# Side-chain edits in an antibody Fv against an archaeal KaiC-like protein

The target was a KaiC-like domain-containing protein from a Desulfurococcaceae archaeon, possibly a single domain of it.

Target sequence: MRVISDLRELMEVVYGRDVVLVVISRTGVPEARVLQKTLRRIEEKSRGLVTTVMFLSEELKNDTVTISLFFKGVEVVRQDGIFGNEKKDYEALKWTISSVLNSRGVETPF

Starting Fv: VH: QVQLVESGAEVKKPGSSVKVSCKASGGTFSRFQISWVRQAPGRGLEWMGRFIPLLDLKNYAQNFPGRVTITADKSTSTVYMELRSLTSDDTAVYYCARVSDYGGLDVWGQGTMVTVSS VL: AIRMTQSPSTLSASVGDRVTITCRASQTIKNDLAWYQQKPGKAPKLLIYDASKLQSGVPSRFSGSGSGTEFTLTISSLQPDDFATYYCQQYYDRKLPTFGQGTRLEIK

Folding the sequences together gives this model.
């Protein structure tokens, strides 16, 4: 998992990797802290297929946590909010990632 | 049913700027990635840059160094491309196009003719 | 920048002919390639994406093949509506998705 706050660095990751899961949040949002463990687990269990990014933005004025999945530089999923439960959030994201990748002929190691 | 409608043709003098608009309809604008592509008369297609609504991300072709700016107005579902310091070599049709979820440019605007002459 | 080179630049053919247009990339682009058709005064139209996948609403006489550096667009039985210019585009380099120079398909 990478923690990024610079848009240029975010673009380099999104365009440099085939599968990137991006979490967008303000610094200090409790739901974003819950997701840090989830993102590490997703990256580990995917055996490096999914690159995970926590993008912290001071320009956001609300506490909404946004999750975006990029496939080959194109945003293919966007989700606002989370369950707030580590197990539920992991299983939901795993299911979403697997569904997207399988529909595009990419095997997932989950 | 997704449609992209561009602004009308323009005639410009060398050294000036042009700003072309691209209004999207028939979908969720916050998910539309828009590329700009131009075509000089009798010539091929040239990719100029893209707009990604997430975090207002932009990416520009390096052969337009500092001359292209892409912006958006989410309240009107419109993307803009501004090209500065025009020369006669910038005479072209300017297209906006949506980046498909699966790849490629699957919806195109009708094109905006920009003529640069003295 | 990834250079995309099409051949031939111009192709003359008759209705009913099988037509093949090629596109070569200066480096591997895996299967990240699209084909477009453009008629005079009109915007390009997406035909093929991911090298071989047919875009919705495109006639089945169009097909794409190839991977890596060499790709083909095939029209199995040329129709009058198919006389146009064809472009390939790579999107493997997501920062600069370049086009081929085009192939003009003319009536013989």
């Amino acid at each position: 998992m990478r923690v990024i706050s610079d848009l240029r660095e975010l673009m380099e990751v999104v365009y440099g990797r085939d599968v990137v899961l991006v979490v967008i949040s303000r610094t200090g949002v409790p739901e974003a802290r819950v997701l840090q463990k989830t993102l590490r687990r997703i990256e580990e269990k995917s055996r490096g297929l999914v690159t995970t990014v926590m993008f912290l933005s001071e320009e956001l004025k609300n506490d909404t946590v946004t999750i975006s999945l990029f496939f080959k530089g194109v945003e293919v999923v966007r989700q606002d909010g989370i369950f707030g439960n580590e197990k539920k959030d992991y299983e939901a994201l795993k299911w979403t990632i697997s569904s997207v990748l399988n529909s595009r002929g990419v095997e997932t190691p989950f | 049913q997704v449609q992209l409608v561009e602004s009308g043709a323009e005639v410009k003098k060398p050294g000036s700027s042009v700003k072309v608009s691209c209004k999207a309809s028939g979908g969720t604008f916050s998910r539309f990635q828009i590329s700009w592509v131009r075509q000089a008369p009798g010539r091929g297609l040239e990719w100029m840059g893209r707009f990604i609504p997430l975090l207002d991300l932009k990416n520009y072709a390096q052969n337009f160094p500092g001359r292209v700016t892409i912006t958006a107005d989410k309240s009107t579902s419109t993307v803009y491309m501004e090209l500065r310091s025009l020369t006669s070599d910038d005479t072209a049709v300017y297209y906006c196009a949506r980046v498909s979820d699966y790849g490629g440019l699957d919806v195109w605007g009708q094109g905006t003719m920009v003529t640069v002459s003295s | 920048a990834i250079r995309m080179t099409q051949s031939p630049s111009t192709l003359s053919a008759s209705v009913g002919d099988r037509v093949t247009i090629t596109c070569r990339a200066s480096q591997t682009i895996k299967n990240d390639l699209a084909w477009y058709q453009q008629k005079p005064g009109k915007a390009p139209k997406l035909l093929i994406y991911d090298a071989s996948k047919l875009q919705s609403g495109v006639p089945s006489r169009f097909s794409g093949s190839g991977s890596g550096t060499e790709f083909t667009l095939t029209i199995s039985s040329l129709q009058p509506d198919d006389f146009a210019t064809y472009y390939c585009q790579q999107y493997y380099d997501r920062k600069l998705p370049t086009f081929g120079q085009g192939t003009r398909l003319e009536i013989k």

The site combined target helix residues (L7, M11, Y15, R104), strand residues (I24, F55, F70, V74 to R78, D80) and loop residues (R17, D18, K72, G73). Numbering is sequential along each chain.

All structures and outcomes here were computed, and none was measured in a laboratory. Each mutant was made from, and compared with, the best design so far, called the template.

## The strand edge and neighbouring loops

The first mutant combined heavy-chain R to Y at position 31, S to I at 100 and D to E at 101, and predicted binding was reduced. R31 had hydrogen-bonded to the backbone of target E75 and V76 and formed a salt bridge with E75, whereas tyrosine only packed against target R78. I100, like the serine, grazed target V74, and E101 exchanged packing on target V76 for a salt bridge with R104. The lost backbone bonds may have contributed.

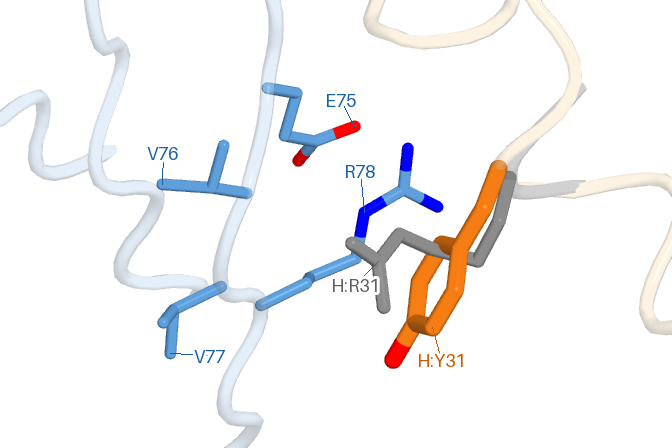
Heavy-chain R to Y at position 31 beside target E75 to R78, with the old side chain gray, the new one orange and target residues blue. Each close-up shows one of several predicted models, with close polar atoms joined by dashes; the discussion ignores those that don't recur across predictions.

With heavy-chain R to K at position 31 and Q to D at 33, computed binding went down sharply. No reliable complex emerged. Lysine offers fewer hydrogen-bond donors than arginine, and aspartate put a charge where Q33 had lain against hydrophobic target V74, so either could have been costly.

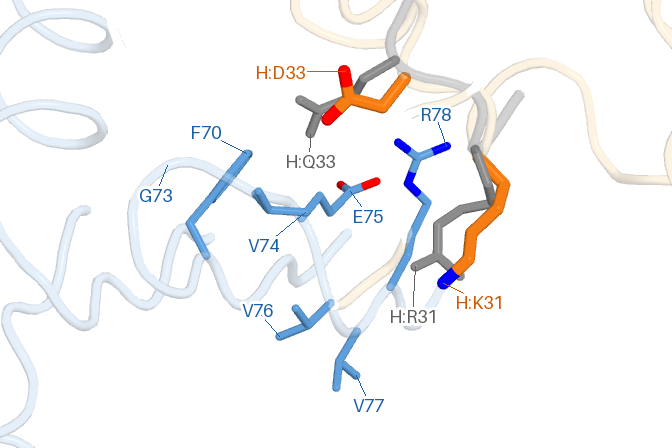
Heavy-chain R to K at position 31 and Q to D at 33, with target F70 and G73 to R78.

Heavy-chain N to S at position 59 with light-chain R to Y at 94 was predicted to impair binding greatly. Serine still touched target Y15. Tyrosine kept the arginine's packing on target Y15 and K72 and its bond to the R17 backbone, but lost the Y15 backbone bond and the salt bridge with D18. This suggested a role for the positive charge.

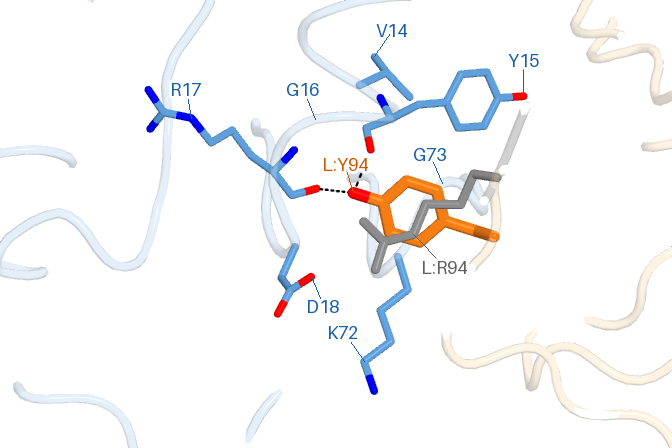
Light-chain R to Y at position 94, near target Y15, R17, D18 and K72.

Heavy-chain S to K at position 30, made alone, was predicted to improve binding. Lysine retained the backbone hydrogen bond to target R78 and added a salt bridge with D80, beyond serine's reach. That pairing probably explained the gain, although heavy-chain R31 also traded its salt bridge with target E75 for packing. This mutant became the template.

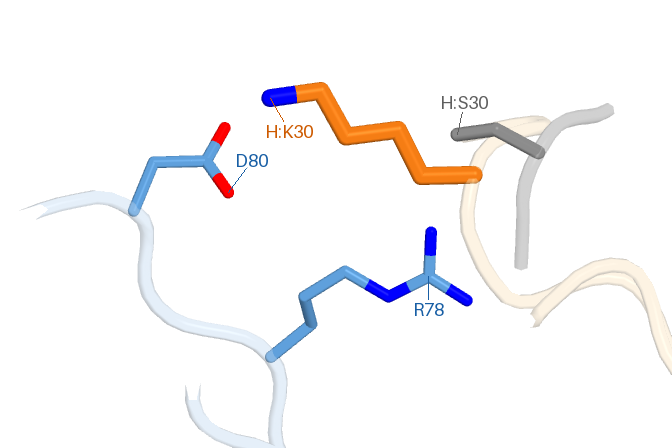
Heavy-chain S to K at position 30, with target R78 and D80.

## CDR-H2 and the hydrophobic patch

Heavy-chain L to V at position 55 with D to Y at 101 came out far behind in the prediction, without a dependable binding mode. L55 had nestled against target L7, I24 and F55, which the shorter valine might not reach. Tyrosine also removed a negative charge near target R104.

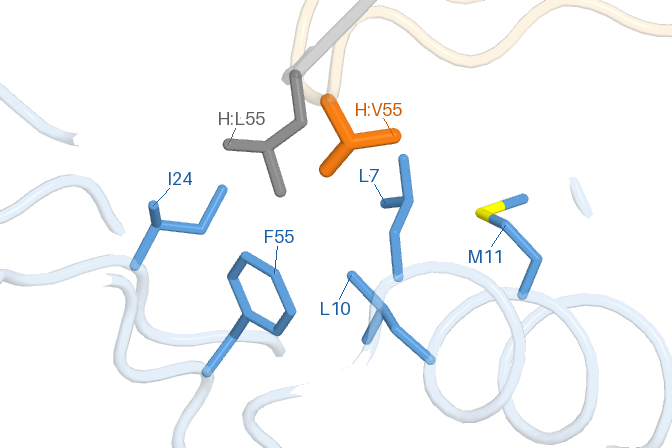
Heavy-chain L to V at position 55, among target L7, L10, M11, I24 and F55.

The mutant with heavy-chain R to I at position 31 and L to W at 55 was predicted to bind much more weakly. Its placement was uncertain. An isoleucine side chain cannot hydrogen-bond to the target strand, and tryptophan may have been too large for the space leucine filled.

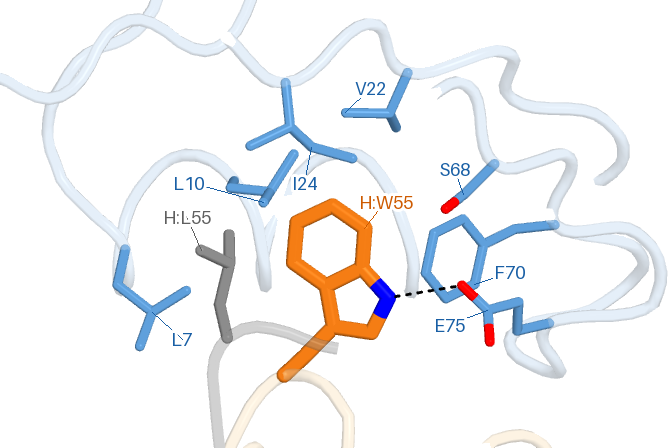
Heavy-chain L to W at position 55, near target L7, I24 and F70.

Heavy-chain Q to I at position 33 and L to W at 55 were next joined by light-chain R to Y at 94, and predicted binding fell steeply. The model could not settle on a complex. Besides repeating two bulky substitutions, this mutant removed the glutamine that, in the template, bonded to the target E75 backbone.

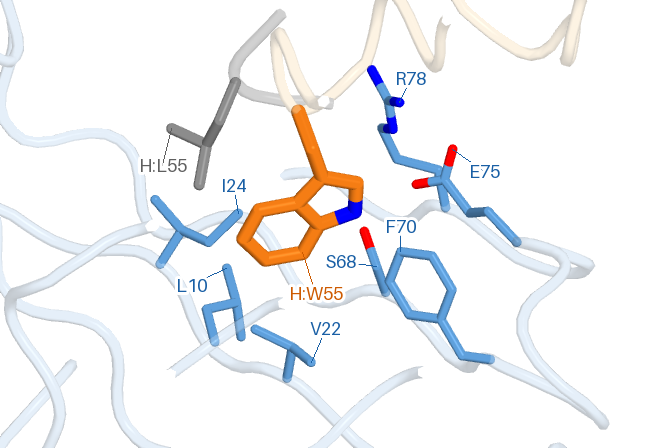
Heavy-chain L to W at position 55, overlaid on the template's pose near target I24, F70 and E75.

For heavy-chain L to Y at position 54 and L to F at 57, with light-chain R to D at 94, predicted binding was greatly reduced. New contacts could not be assigned. L54 had packed against target I24, F70 and R78, and L57 against L7 and M11. Rigid rings might have crowded this patch, while aspartate would be expected to repel target D18.

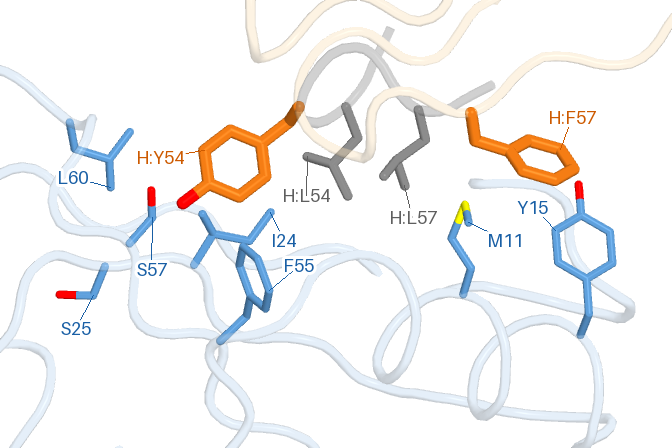
Heavy-chain L to Y at position 54 and L to F at 57, near target M11, Y15, I24 and F55.

Heavy-chain L to F at position 55, N to L at 59 and light-chain R to F at 94 together came out far behind in the prediction. No trustworthy structure resulted. Valine, tryptophan and phenylalanine had now all appeared at 55 in weaker mutants, hinting that leucine's shape mattered, though other edits always accompanied them.

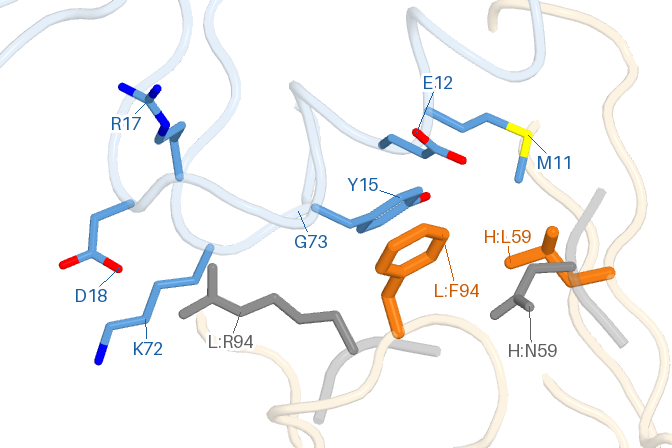
Light-chain R to F at position 94 and heavy-chain N to L at 59, near target M11, Y15, D18 and K72.

## The polar rim

Computed binding went down heavily with heavy-chain K to Y at position 30, light-chain D to E at 32 and light-chain R to E at 94. The orientation was unresolved. These residues had formed salt bridges with target D80, K72 and D18, respectively, and only the edit at 32 preserved the complementary charge.

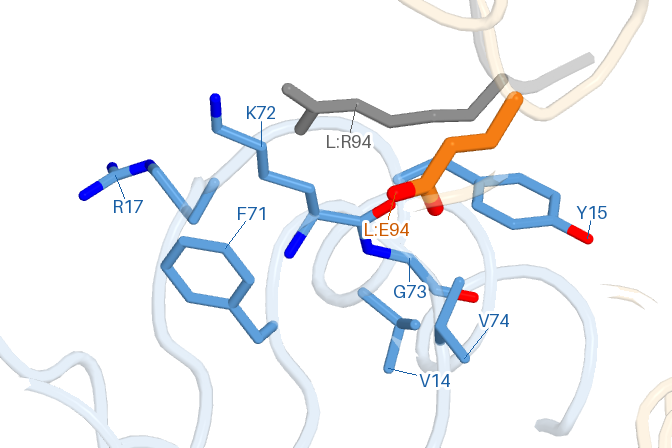
Light-chain R to E at position 94, overlaid on the template's pose near target Y15, R17 and K72.

Heavy-chain R to Y at position 50 with D to Y at 101 was predicted to impair binding severely, leaving the complex poorly defined. R50 had hydrogen-bonded to target Y15, while D101 had packed on target V76 and made a backbone bond with R104. Neither site may have had room for a ring.

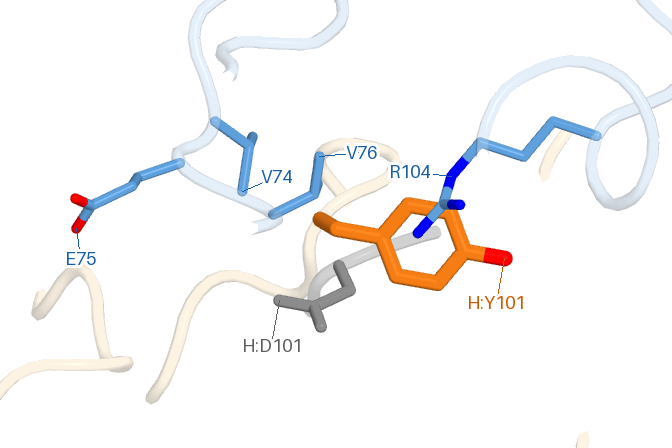
Heavy-chain D to Y at position 101, overlaid on the template's pose near target V74 to V76 and R104.

A mutant carrying heavy-chain K to W at position 30 and L to Y at 54 was predicted to bind far more weakly. It could not be positioned reliably. Tryptophan cannot form the salt bridge with target D80, and tyrosine again added bulk beside target I24 and F70.

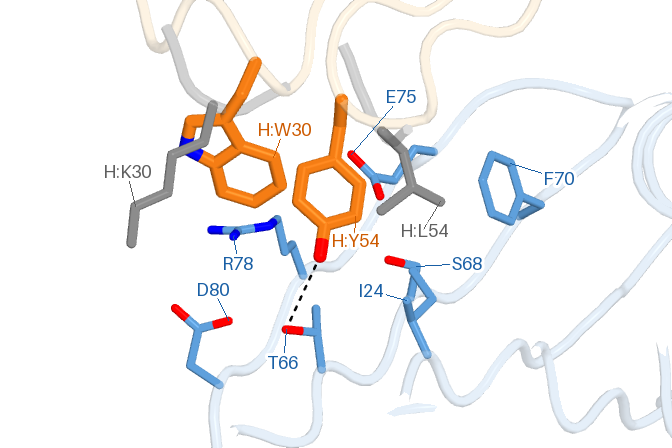
Heavy-chain K to W at position 30 and L to Y at 54, near target I24, F70, R78 and D80.

After heavy-chain Y to R at position 102, predicted binding was essentially unchanged. Arginine still packed against target R104 and gained a hydrogen bond to the S103 backbone, perhaps offset by the like charge of R104. Heavy-chain Q33 also lost its bond to target E75. The template kept tyrosine.

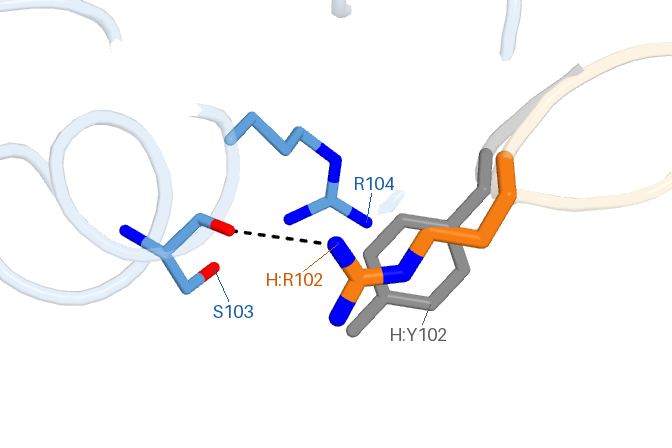
Heavy-chain Y to R at position 102, with target S103 and R104.

## The surface around target Y15 and V74

Heavy-chain K to S at position 30 and I to V at 52, with light-chain L to Q at 96, came out behind in the prediction. Position 52 touched the target only lightly, and 96 made no steady contact before or after. Serine surrendered the salt bridge with target D80, the likeliest cause given the earlier single edit.

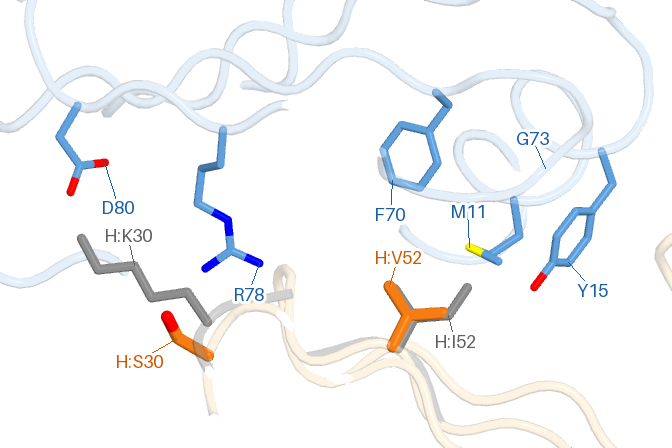
Heavy-chain K to S at position 30 and I to V at 52, near target Y15, F70, R78 and D80.

Predicted binding was much reduced by heavy-chain R to Y at position 50, L to W at 55 and V to F at 99. No convincing arrangement was found. V99 had packed against target V74, and aromatic rings at all three positions may have obstructed close approach.

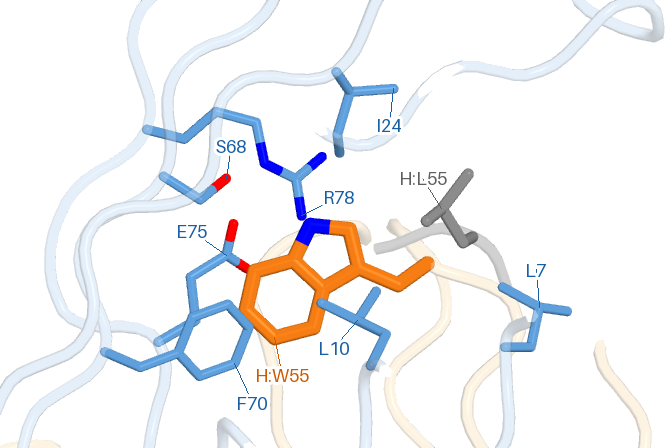
Heavy-chain L to W at position 55, overlaid on the template's pose near target L7, I24 and F70.

With heavy-chain I to T at position 52, V to I at 99 and D to E at 101, computed binding went up. T52 only brushed target Y15 and F70, I99 still packed on V74, and E101 kept the contacts with V76 and R104. Nearby, heavy-chain R50 exchanged its hydrogen bond to target Y15 for packing and bonded to the G73 backbone. The fit may have improved subtly, but the contacts singled out no edit, and E101 had also appeared in a weaker mutant. All three entered the template.

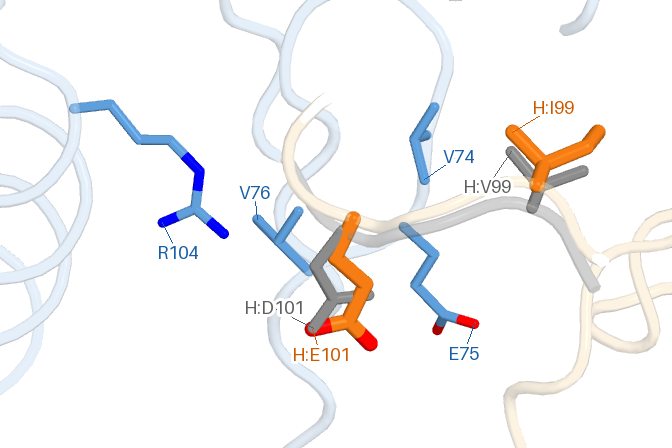
Heavy-chain D to E at position 101 and V to I at 99, with target V74 to V76 and R104.

Heavy-chain L to M at position 57 with N to F at 59 was predicted to bind more tightly. In this template L57 only grazed target L7, whereas the longer, flexible methionine packed against L7, M11 and F70. Phenylalanine gave up asparagine's contact with target M11 but set an aromatic ring against Y15. Better hydrophobic packing plausibly accounted for the gain, and both edits were retained.

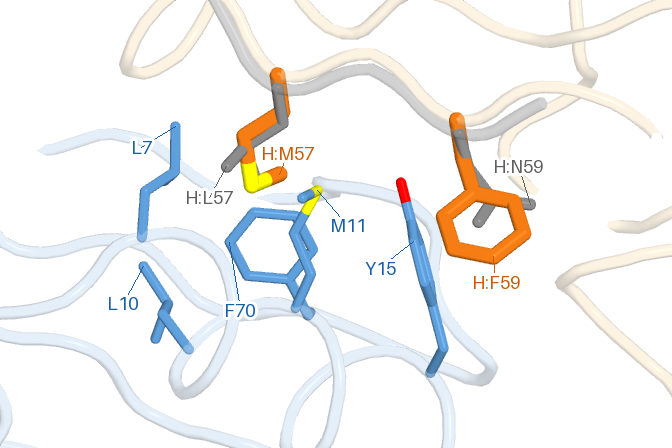
Heavy-chain L to M at position 57 and N to F at 59, with target L7, L10, M11, Y15 and F70.

## The assembled interface

That last mutant was the best overall, with a confidently modelled interface and predicted binding far above the start. It carried heavy-chain K30, T52, M57, F59, I99 and E101, and an unaltered light chain.

Final Fv: VH: QVQLVESGAEVKKPGSSVKVSCKASGGTFKRFQISWVRQAPGRGLEWMGRFTPLLDMKFYAQNFPGRVTITADKSTSTVYMELRSLTSDDTAVYYCARISEYGGLDVWGQGTMVTVSS VL: AIRMTQSPSTLSASVGDRVTITCRASQTIKNDLAWYQQKPGKAPKLLIYDASKLQSGVPSRFSGSGSGTEFTLTISSLQPDDFATYYCQQYYDRKLPTFGQGTRLEIK

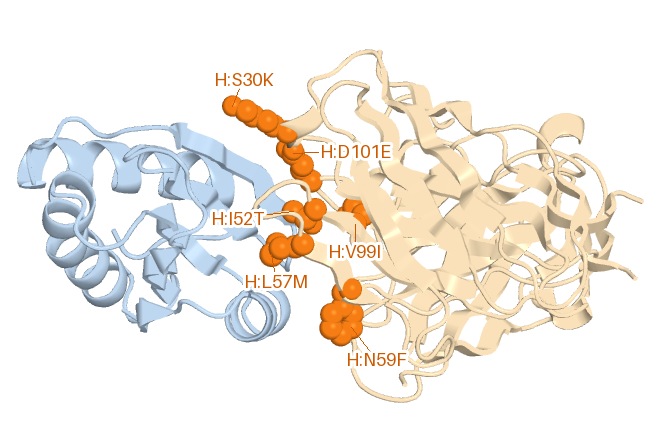
The final complex, with the target pale blue, the binder pale orange and side chains that differ from the start as orange spheres.

The predictions favored a hydrophobic CDR-H2 surrounded by complementary charges. Heavy-chain L54, L55 and M57 covered target L7, M11, I24, F55 and F70, while heavy-chain F59 and R50 lay against target Y15, and an aliphatic residue at heavy-chain 99 met target V74. Hydrogen-bonding side chains at heavy-chain 31 and 33 suited the target's exposed strand backbone. At the rim, the favored partners were heavy-chain K30 for target D80, light-chain R94 for D18, light-chain D32 for K72, and an acidic heavy-chain 101 near R104. Heavy-chain 102 accepted tyrosine or arginine.

The predictions argued against aromatic rings at heavy-chain 50, 54, 55 or 101, shortening heavy-chain L55, and removing the positive charge at heavy-chain 30 or light-chain 94. These cautions came mostly from combined edits, so the cost of each alone remained uncertain.